The target is a transposase from Mycobacteriaceae, possibly a single domain of it: MTTTDERHEISQLAESGGWLHRDVDRVDVYQRGANRIRVVWQGADTISGATLYQDDIMTTYTRELATLNGWLKR

The starting antibody Fv, with VH and VL each numbered sequentially, is: VH: EVQLVQSGAEVKKPGSSVKVSCKASGGSLIYRIVSWVRQAPGQGLEWMGGILPVLDVINYAQKFQGRVTITADESTSTAYMELSSLRSEDTAVYYCAREGDADTLSAIWGQGTLVTVSS VL: NFMLTQPHSVSESPGKTVTISCTRSSGKIGNHHVYWYQQRPGSAPTTVIYRGNKRPSGVPDRFSGSIDSSSNSASLTISGLKTEDEADYYCQSTESFTIQDVFGGGTKLTVL

Structure prediction before any mutation:
């Protein structure tokens, strides 16, 4: 039986999309080519925020998990 | 339990600046949004700006753009708000608030810092 | 930018139910986090509802929150009113793509 674990589900989505993953404490970093995503988690199902970078320039910030999912699915 | 402890009350002259500190006890500030909110006597709550320190994301309310600076220091678990070019209308209680999390379920508010601007 | 509009005051008798509205002027309220704060005189605010309808630990279940997309509003409902519920109540909402919080003007609840 799996409990809701959005952090884990996001990591699975990222892996299936070819994103390289590393993490430090509560920050996940996903990299695919020129795109980088940093995600700050509050536990397993809530984010404080996420940032999308293109060529090392921050282009978008979100407080919403649904937006993060959309970035990973691009 | 995490608490936010703010610096003490200040009396300032018009045209000067004030810098209010907000120290987290029992935890770190860098992984959560810290907001600064003020409340003039008899008035409502007014958001001034906020920071998510670990991602270096900062934004200010347009009303305060150019006069407010919000920073955070990870080594001391302290956030700061500096408001410049003070006027009598800036007399208020200034609060810091840390975004809540799934475990605590609430924002954590500091005790407030009274800043009085008078000649 | 957007505004949140609350009634200036509401009153109701002990044991009854009161609902405080919070209407968002632009953008769909359901797409954003909504918080409700209680503030007693001389004290810092405390959270009674977060994320539209969730209660922090220690907040009685007689406090509830809801979102109505058709009126683009959030509501705080307090049932079984007690005299200790007399306070100012503020709603707060956010933006999705920037750190930006907006407070409603506040509602004074009187329990008569």
């Amino acid at each position: 039986m799996t409990t809701t674990d959005e952090r884990h589900e996001i990591s699975q989505l990222a892996e299936s999309g070819g994103w390289l993953h590393r993490d430090v404490d509560r920050v996940d970093v996903y990299q695919r080519g020129a795109n980088r995503i940093r995600v700050v988690w509050q536990g397993a199902d809530t984010i404080s925020g996420a940032t999308l970078y293109q060529d090392d320039i921050m282009t978008t910030y979100t407080r919403e998990l649904a937006t993060l999912n959309g970035w990973l699915k691009r | 339990e995490v608490q936010l402890v703010q610096s003490g009350a200040e009396v300032k002259k018009p045209g000067s600046s004030v810098k209010v500190s907000c120290k987290a006890s029992g935890g770190s500030l860098i992984y959560r949004i810290v907001s600064w909110v003020r409340q003039a006597p008899g008035q409502g709550l007014e958001w001034m700006g906020g920071i998510l320190p670990v991602l270096d994301v900062i934004n200010y309310a347009q009303k305060f753009q150019g006069r407010v600076t919000i920073t955070a220091d990870e080594s001391t678990s302290t956030a700061y708000m500096e408001l410049s070019s003070l006027r009598s209308e800036d007399t208020a209680v200034y609060y810091c608030a840390r975004e809540g999390d799934a475990d605590t379920l609430s924002a954590i508010w500091g005790q407030g810092t009274l800043v009085t601007v008078s000649s | 930018n957007f505004m949140l509009t609350q009634p200036h005051s509401v009153s109701e008798s002990p044991g009854k139910t009161v609902t405080i509205s919070c209407t968002r002027s632009s953008g769909k309220i359901g797409n954003h986090h909504v918080y409700w704060y209680q503030q007693r005189p001389g004290s810092a605010p405390t959270t009674v509802i977060y994320r539209g309808n969730k209660r922090p630990s220690g907040v009685p279940d007689r406090f509830s929150g809801s979102i109505d997309s058709s009126s683009n509003s959030a509501s705080l409902t307090i049932s079984g009113l007690k005299t200790e519920d007399e306070a100012d109540y503020y709603c707060q909402s956010t933006e999705s793509f920037t750190i930006q919080d907006v407070f409603g003007g506040g509602t004074k609840l009187t329990v008569l």

All structures here are predicted, and every binding outcome is computed from their interfaces rather than measured.

## Candidate 1: VH I33V

VH I33, in CDR-H1, rests against target R63, and valine shortens it by one carbon. Predicted binding is essentially unchanged, so the starting design remains the baseline for the next mutation.

The valine only grazes target S48, Y61 and R63. Elsewhere, VH E99 gains a salt bridge to target R63, while VH Y31 loses its hydrogen bond to target D25. These changes may roughly cancel.

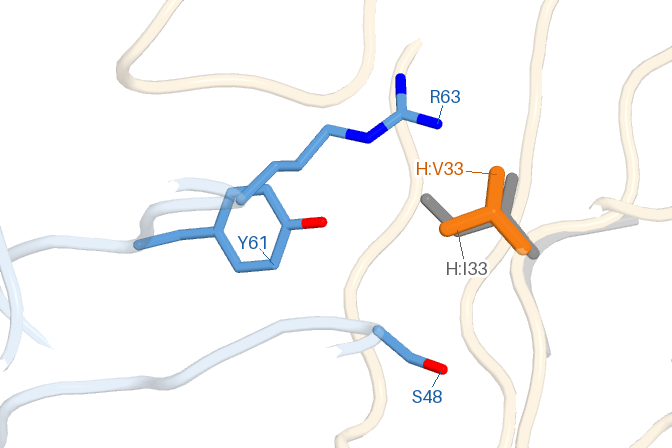
VH I33V, with the old side chain in gray, the new one in orange and target S48, Y61 and R63 in blue. Each close-up shows one of several predicted models, with close polar atoms joined by dashes; only those that persist from model to model count as bonds in the text.

## Candidate 2: VL S96Y

VL S96, in CDR-L3, uses its backbone to hydrogen-bond with target T62 and R63, and it also touches and hydrogen-bonds to target E64. With tyrosine here, the design is predicted to bind far more weakly.

The complex is too uncertain to read new contacts from. A likely explanation is that this loop lies too close to the target to accommodate an aromatic ring.

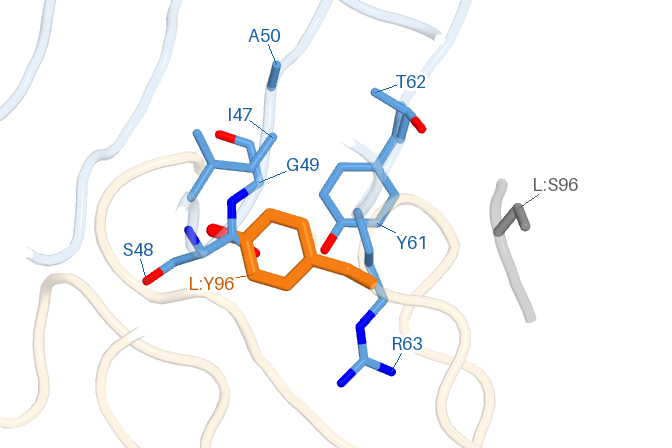
VL S96Y laid onto the baseline pose, with target residues including Y61, T62 and R63.

## Candidate 3: VL R51L

Leucine replaces a CDR-L2 arginine that leans on target T46, removing a positive charge. Predicted binding stays about the same, and the baseline keeps its arginine.

The leucine finds no lasting contact with the target, which suggests that neither the charge nor the contact with target T46 contributes much here.

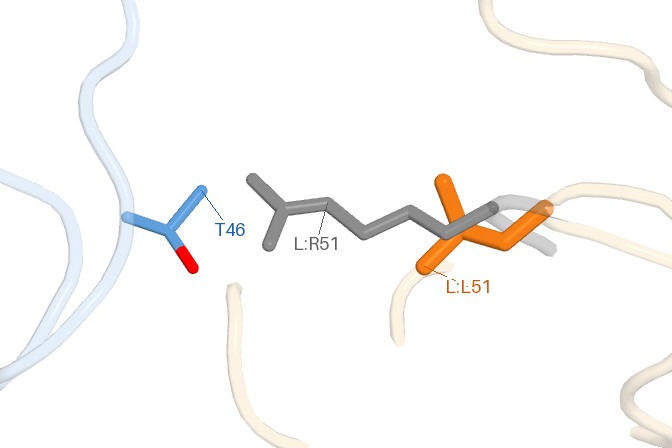
VL R51L beside target T46.

## Candidate 4: VH L55Q

VH L55, in CDR-H2, nestles among target R38, V40, A50 and T51. Glutamine offers similar bulk but ends in a polar amide. Predicted binding is sharply reduced.

The variant cannot be placed reliably on the target. Leucine probably covers a largely nonpolar patch, where an amide would give up water without finding good replacement hydrogen bonds.

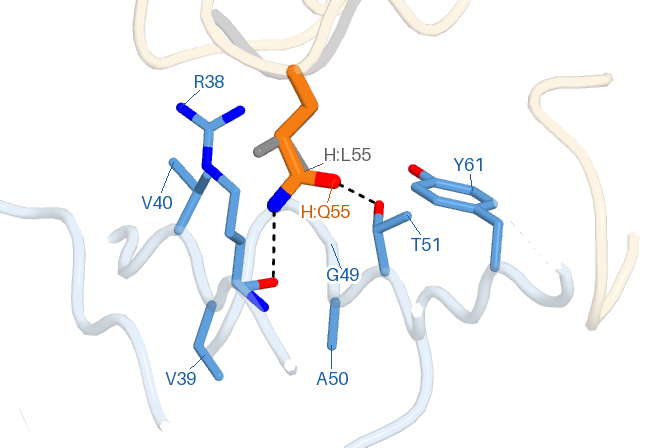
VH L55Q among target residues including R38, V40, A50 and T51.

## Candidate 5: VH Y31G/G100V

VH Y31, in CDR-H1, lies against target R26, V27 and V40, and hydrogen-bonds to target D25 and, through its backbone, S48. VH G100, in CDR-H3, just brushes target Q42. The double mutant is predicted to bind much more weakly.

No dependable binding geometry emerges. Losing the tyrosine's ring and hydroxyl is a plausible cause, but valine could also crowd CDR-H3, and the two effects cannot be separated.

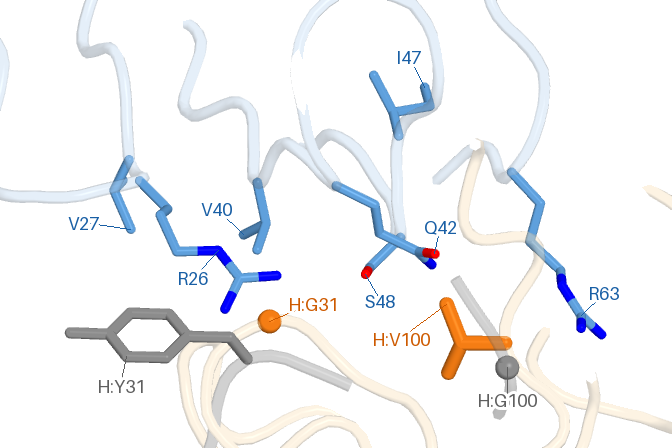
VH Y31G/G100V laid onto the baseline pose, with target residues including R26, V27, V40 and Q42.

## Candidate 6: VH L55D

This mutation puts a short, negatively charged side chain where VH L55 meets target R38, V40, A50 and T51. Predicted binding falls steeply.

Aspartate could in principle pair with target R38, but the model is too uncertain to show whether it does. Lost nonpolar contact and the cost of burying a carboxylate likely outweigh any such attraction.

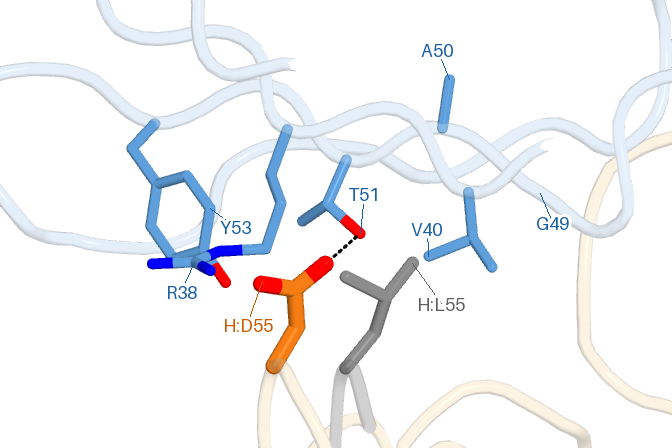
VH L55D with target R38, V40, G49, A50, T51 and Y53.

## Candidate 7: VH V57E

VH V57, also in CDR-H2, sits against target M58 and Y61. Swapping it for the longer, charged glutamate greatly reduces predicted binding.

The new contacts are unresolved. Methionine and the tyrosine ring present a greasy surface, which presumably suits a compact hydrocarbon much better than a carboxylate that needs water or a polar partner.

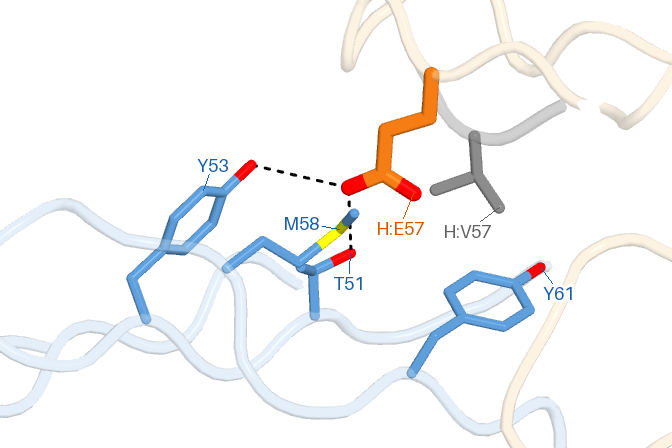
VH V57E near target T51, Y53, M58 and Y61.

## Candidate 8: VL F97N

VL F97, in CDR-L3, makes only glancing contact with target T60, Y61, T62 and T67. With the smaller, polar asparagine, the design is predicted to bind more tightly, and it becomes the new baseline.

VL N97 forms a hydrogen bond to target T62. Elsewhere, VH R32 gains one to the backbone of target W41, and VH Y31 loses contact with target V27. The improvement plausibly comes from trading a poorly buried ring for an amide with a polar partner in reach.

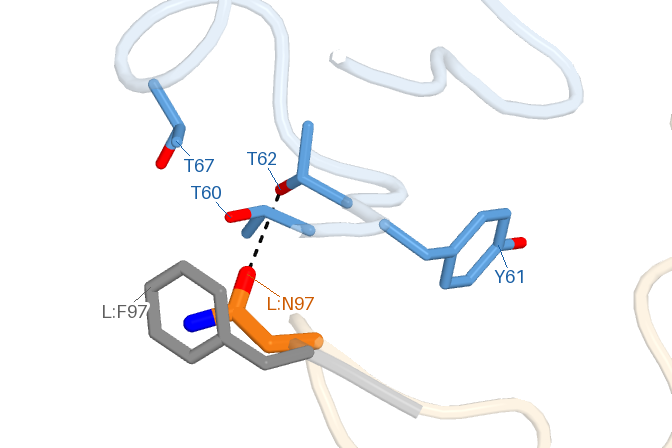
VL F97N alongside target T60, Y61, T62 and T67.

## Candidate 9: VH I33P/VL I99D

In the new baseline, VH I33 lightly touches target S48, Y61 and R63, while VL I99, in CDR-L3, rests on target Y61. Changing them to proline and aspartate leaves predicted binding greatly reduced.

The antibody has no well-defined position on the target. Proline may distort the end of CDR-H1, and aspartate is probably a poor substitute for isoleucine against an aromatic ring. Either or both could be responsible.

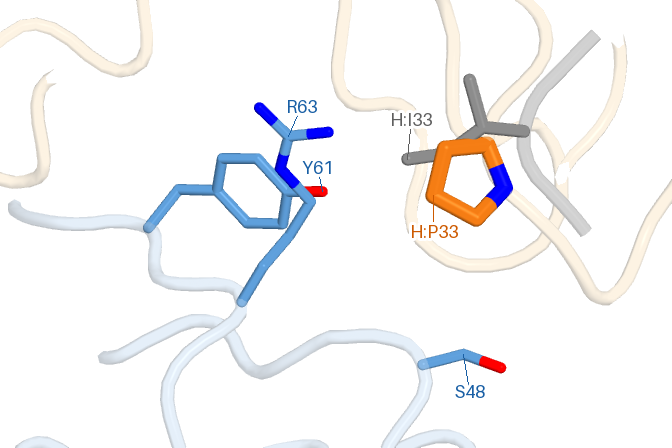
The VH I33P mutation with target S48, Y61 and R63.

## Candidate 10: VH I33K/L52S

Lysine replaces VH I33, which skims target S48, Y61 and R63, and serine replaces VH L52, a CDR-H2 residue that presses against target S48. This pair is predicted to bind far more weakly.

Without a trustworthy complex, the reasons are tentative. Lysine may be repelled by target R63, and serine may leave a gap beside target S48, but neither mutation is tested alone.

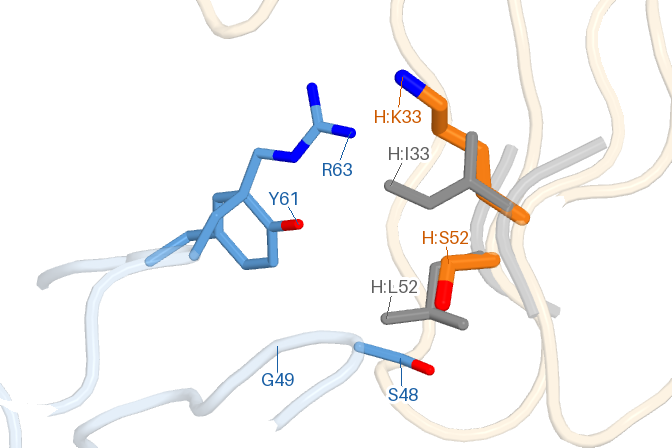
VH I33K/L52S laid onto the baseline pose, with target S48, G49, Y61 and R63.

## Candidate 11: VL T94D

VL T94, in CDR-L3, lies against target R63. Aspartate is similar in size and adds a negative charge. Predicted binding improves, and the baseline now carries VL T94D/F97N.

VL D94 forms a salt bridge with target R63. VL D101 loses its own bridge to that arginine, and VL R51 eases away from target T46. Since target R63 is exchanging partners, the benefit may come from a better-placed charge.

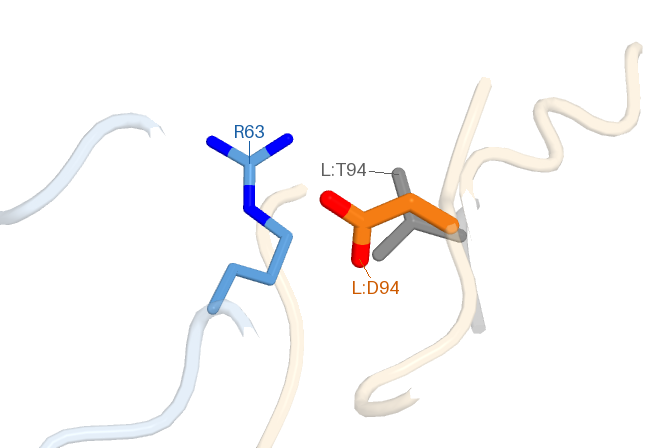
VL T94D next to target R63.

## Candidate 12: VH L55Q

Glutamine is tried at VH 55 again, this time on the updated baseline, where the leucine contacts target R38, V40, G49, A50 and T51. The variant is predicted to bind much more weakly.

As before, its placement is unreliable. The CDR-L3 mutations apparently do not relieve the need for a nonpolar side chain on this part of the target.

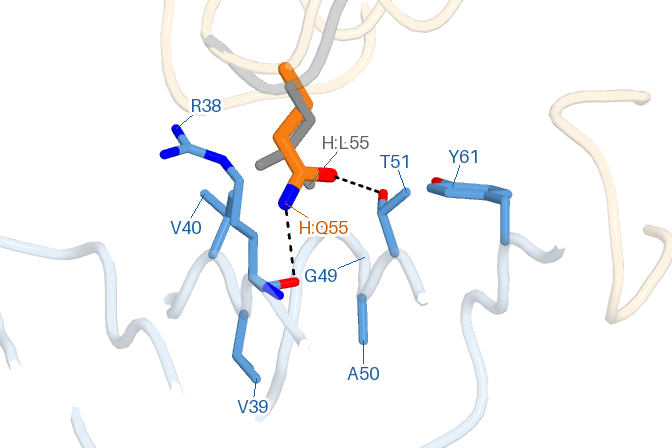
VH L55Q with target residues including R38, V40, G49, A50 and T51.

## Candidate 13: VH L55V/D56N

Valine keeps VH 55 nonpolar but shortens the side chain facing target R38, V40, G49, A50 and T51. Asparagine neutralizes VH D56, which scarcely reaches target M58. Together they reduce predicted binding by a wide margin.

The prediction settles on no clear arrangement. Leucine's length and shape may matter as well as its hydrophobicity, although VH D56N could also account for the loss.

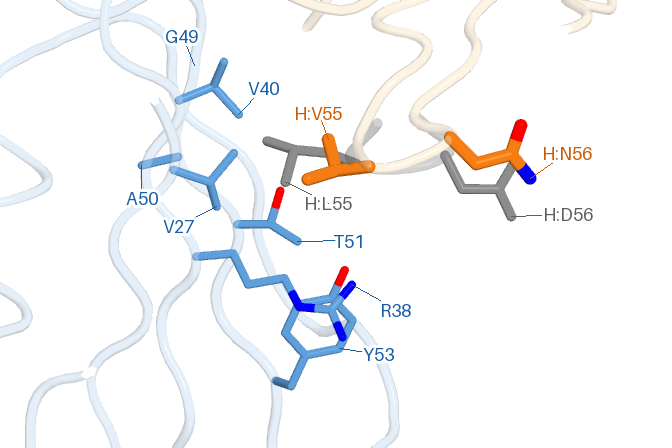
VH L55V/D56N with target residues including R38, V40, A50 and T51.

## Candidate 14: VL R51S

VL R51 now makes only faint contact with target Q42 and T46. Cutting it back to serine gives a design that is predicted to bind more weakly.

Serine has no stable target contact. Elsewhere, hydrogen bonds disappear from VH Y31 to the target D25 backbone, from VH R32 to the target W41 backbone, and from VL S96 to target T62. VH R32 ends up near the like-charged target R26, although VH Y31 regains contact with target V27. Because leucine is tolerated at VL 51 in the starting design, bulk here may help support neighboring loops.

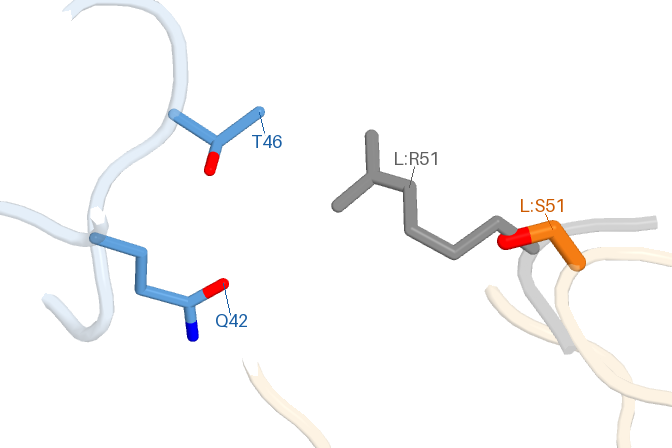
VL R51S near target Q42 and T46.

## Candidate 15: VH E99D

VH E99, in CDR-H3, has a hydrogen bond to target Q42 and a salt bridge to target R63. Aspartate carries the same charge on a shorter arm. Predicted binding is reduced.

Both interactions survive, so the residue's own contacts do not explain the result. Elsewhere, VL D94 settles against target R63, and VH R32 loses its hydrogen bond to the target W41 backbone. Reaching the same partners with less length may strain the surrounding interface.

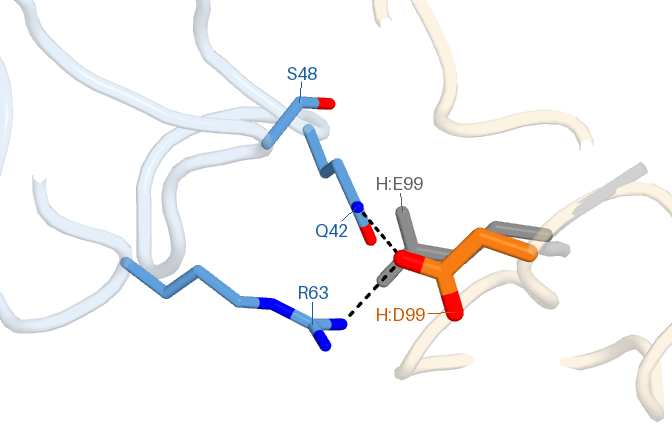
VH E99D with target Q42, S48 and R63.

## Candidate 16: VL S96W

Tryptophan replaces the CDR-L3 serine that hydrogen-bonds along target T62, R63 and E64. The result is a large drop in predicted binding.

No contacts can be assigned with confidence. Taken with the tyrosine variant, this suggests that a bulky side chain keeps the loop's backbone from approaching its hydrogen-bond partners.

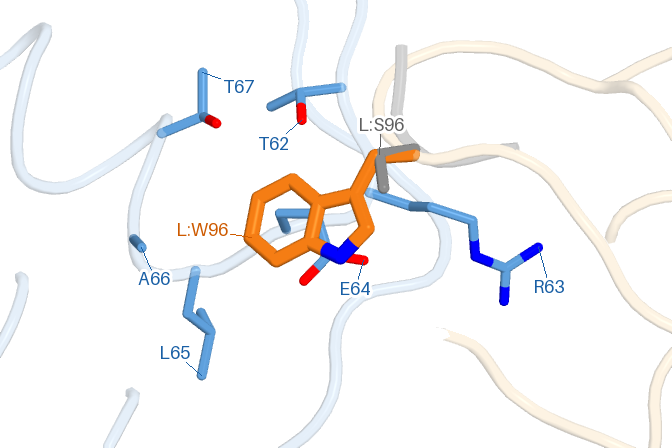
VL S96W laid onto the baseline pose, with target residues T62 through T67.

## Candidate 17: VH G100Q

This mutation adds a long, polar side chain at VH G100, which has only marginal contact with target Q42. The design is predicted to bind more weakly.

Glutamine finds no consistent partner on the target. VH Y31 and R32 lose their hydrogen bonds to the backbones of target D25 and W41, respectively, and VH R32 sits near the positive target R26. The added side chain seems to disturb CDR-H1 while offering nothing in return.

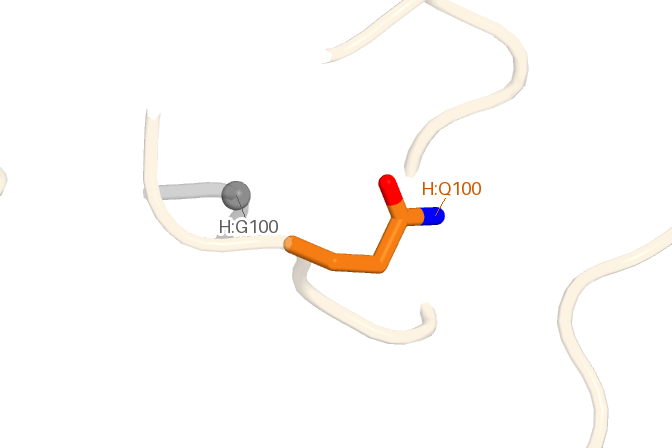
VH G100Q, with no target residue close enough to be drawn.

## Candidate 18: VH R32Y/G100P

VH R32, in CDR-H1, hydrogen-bonds to the backbone of target W41 and leans on target Q42, which VH G100 also grazes. With tyrosine and proline in their places, the design is predicted to bind more tightly, and both mutations join the baseline.

VH Y32 lies against target R26 and Q42 and hydrogen-bonds to that arginine, while VH P100 still only brushes target Q42. New hydrogen bonds link VH E99 to target S48 and the VH A102 backbone to target Q42. VH Y31 regains contact with target V27 but loses its bond to the target D25 backbone.

Tyrosine probably suits target R26 better than another positive charge does, and proline may hold CDR-H3 in a useful shape. As the mutations arrive together, neither can be credited alone.

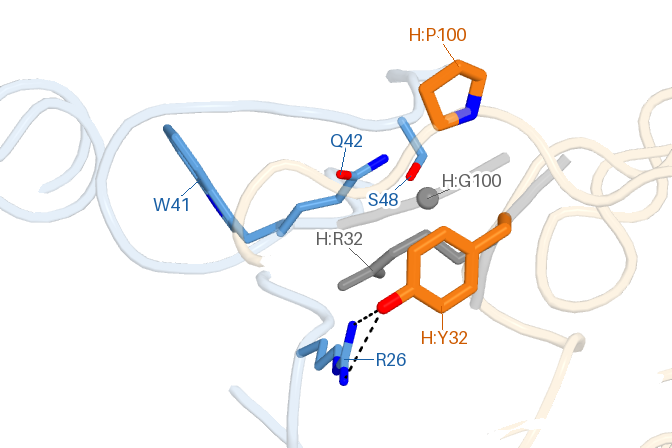
VH R32Y/G100P with target R26, W41, Q42 and S48.

## What the predictions favor

The best design in the series is candidate 18, which carries VH R32Y/G100P and VL T94D/F97N. Its interface is modelled with confidence, and it is predicted to bind far more tightly than the starting design.

Its sequence is: VH: EVQLVQSGAEVKKPGSSVKVSCKASGGSLIYYIVSWVRQAPGQGLEWMGGILPVLDVINYAQKFQGRVTITADESTSTAYMELSSLRSEDTAVYYCAREPDADTLSAIWGQGTLVTVSS VL: NFMLTQPHSVSESPGKTVTISCTRSSGKIGNHHVYWYQQRPGSAPTTVIYRGNKRPSGVPDRFSGSIDSSSNSASLTISGLKTEDEADYYCQSDESNTIQDVFGGGTKLTVL

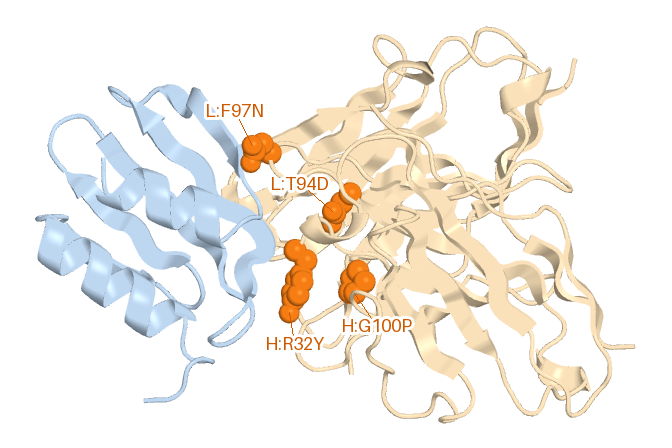
The whole final complex, with the target in pale blue, the binder in pale orange and the side chains that differ from the start as orange spheres.

Over the target's strands, the predictions favor well-fitted nonpolar side chains. VH L55 covers target R38, V40, A50 and T51, flanked by VH V54 on target V27 and V40 and by VH L52 on target S48. VH V57 and VL I99 both meet target Y61. In CDR-H1, tyrosines at VH 31 and 32 combine packing with hydrogen bonds to target D25 and R26.

Along the target loop around R63, they favor compact polar residues: aspartate at VL 94 to pair with that arginine, serine at VL 96 to let the backbone come close, and asparagine at VL 97 to reach target T62. In CDR-H3, glutamate fares better than aspartate at VH 99, and proline at VH 100 is favored in combination with VH Y32.

The clearest things to avoid, for predicted binding, are polar or charged residues at VH 55, a negative charge at VH 57 and large aromatics at VL 96. Serine at VL 51 and glutamine at VH 100 carry smaller penalties, which suggests that even positions that hardly reach this target need side chains that suit the loops around them.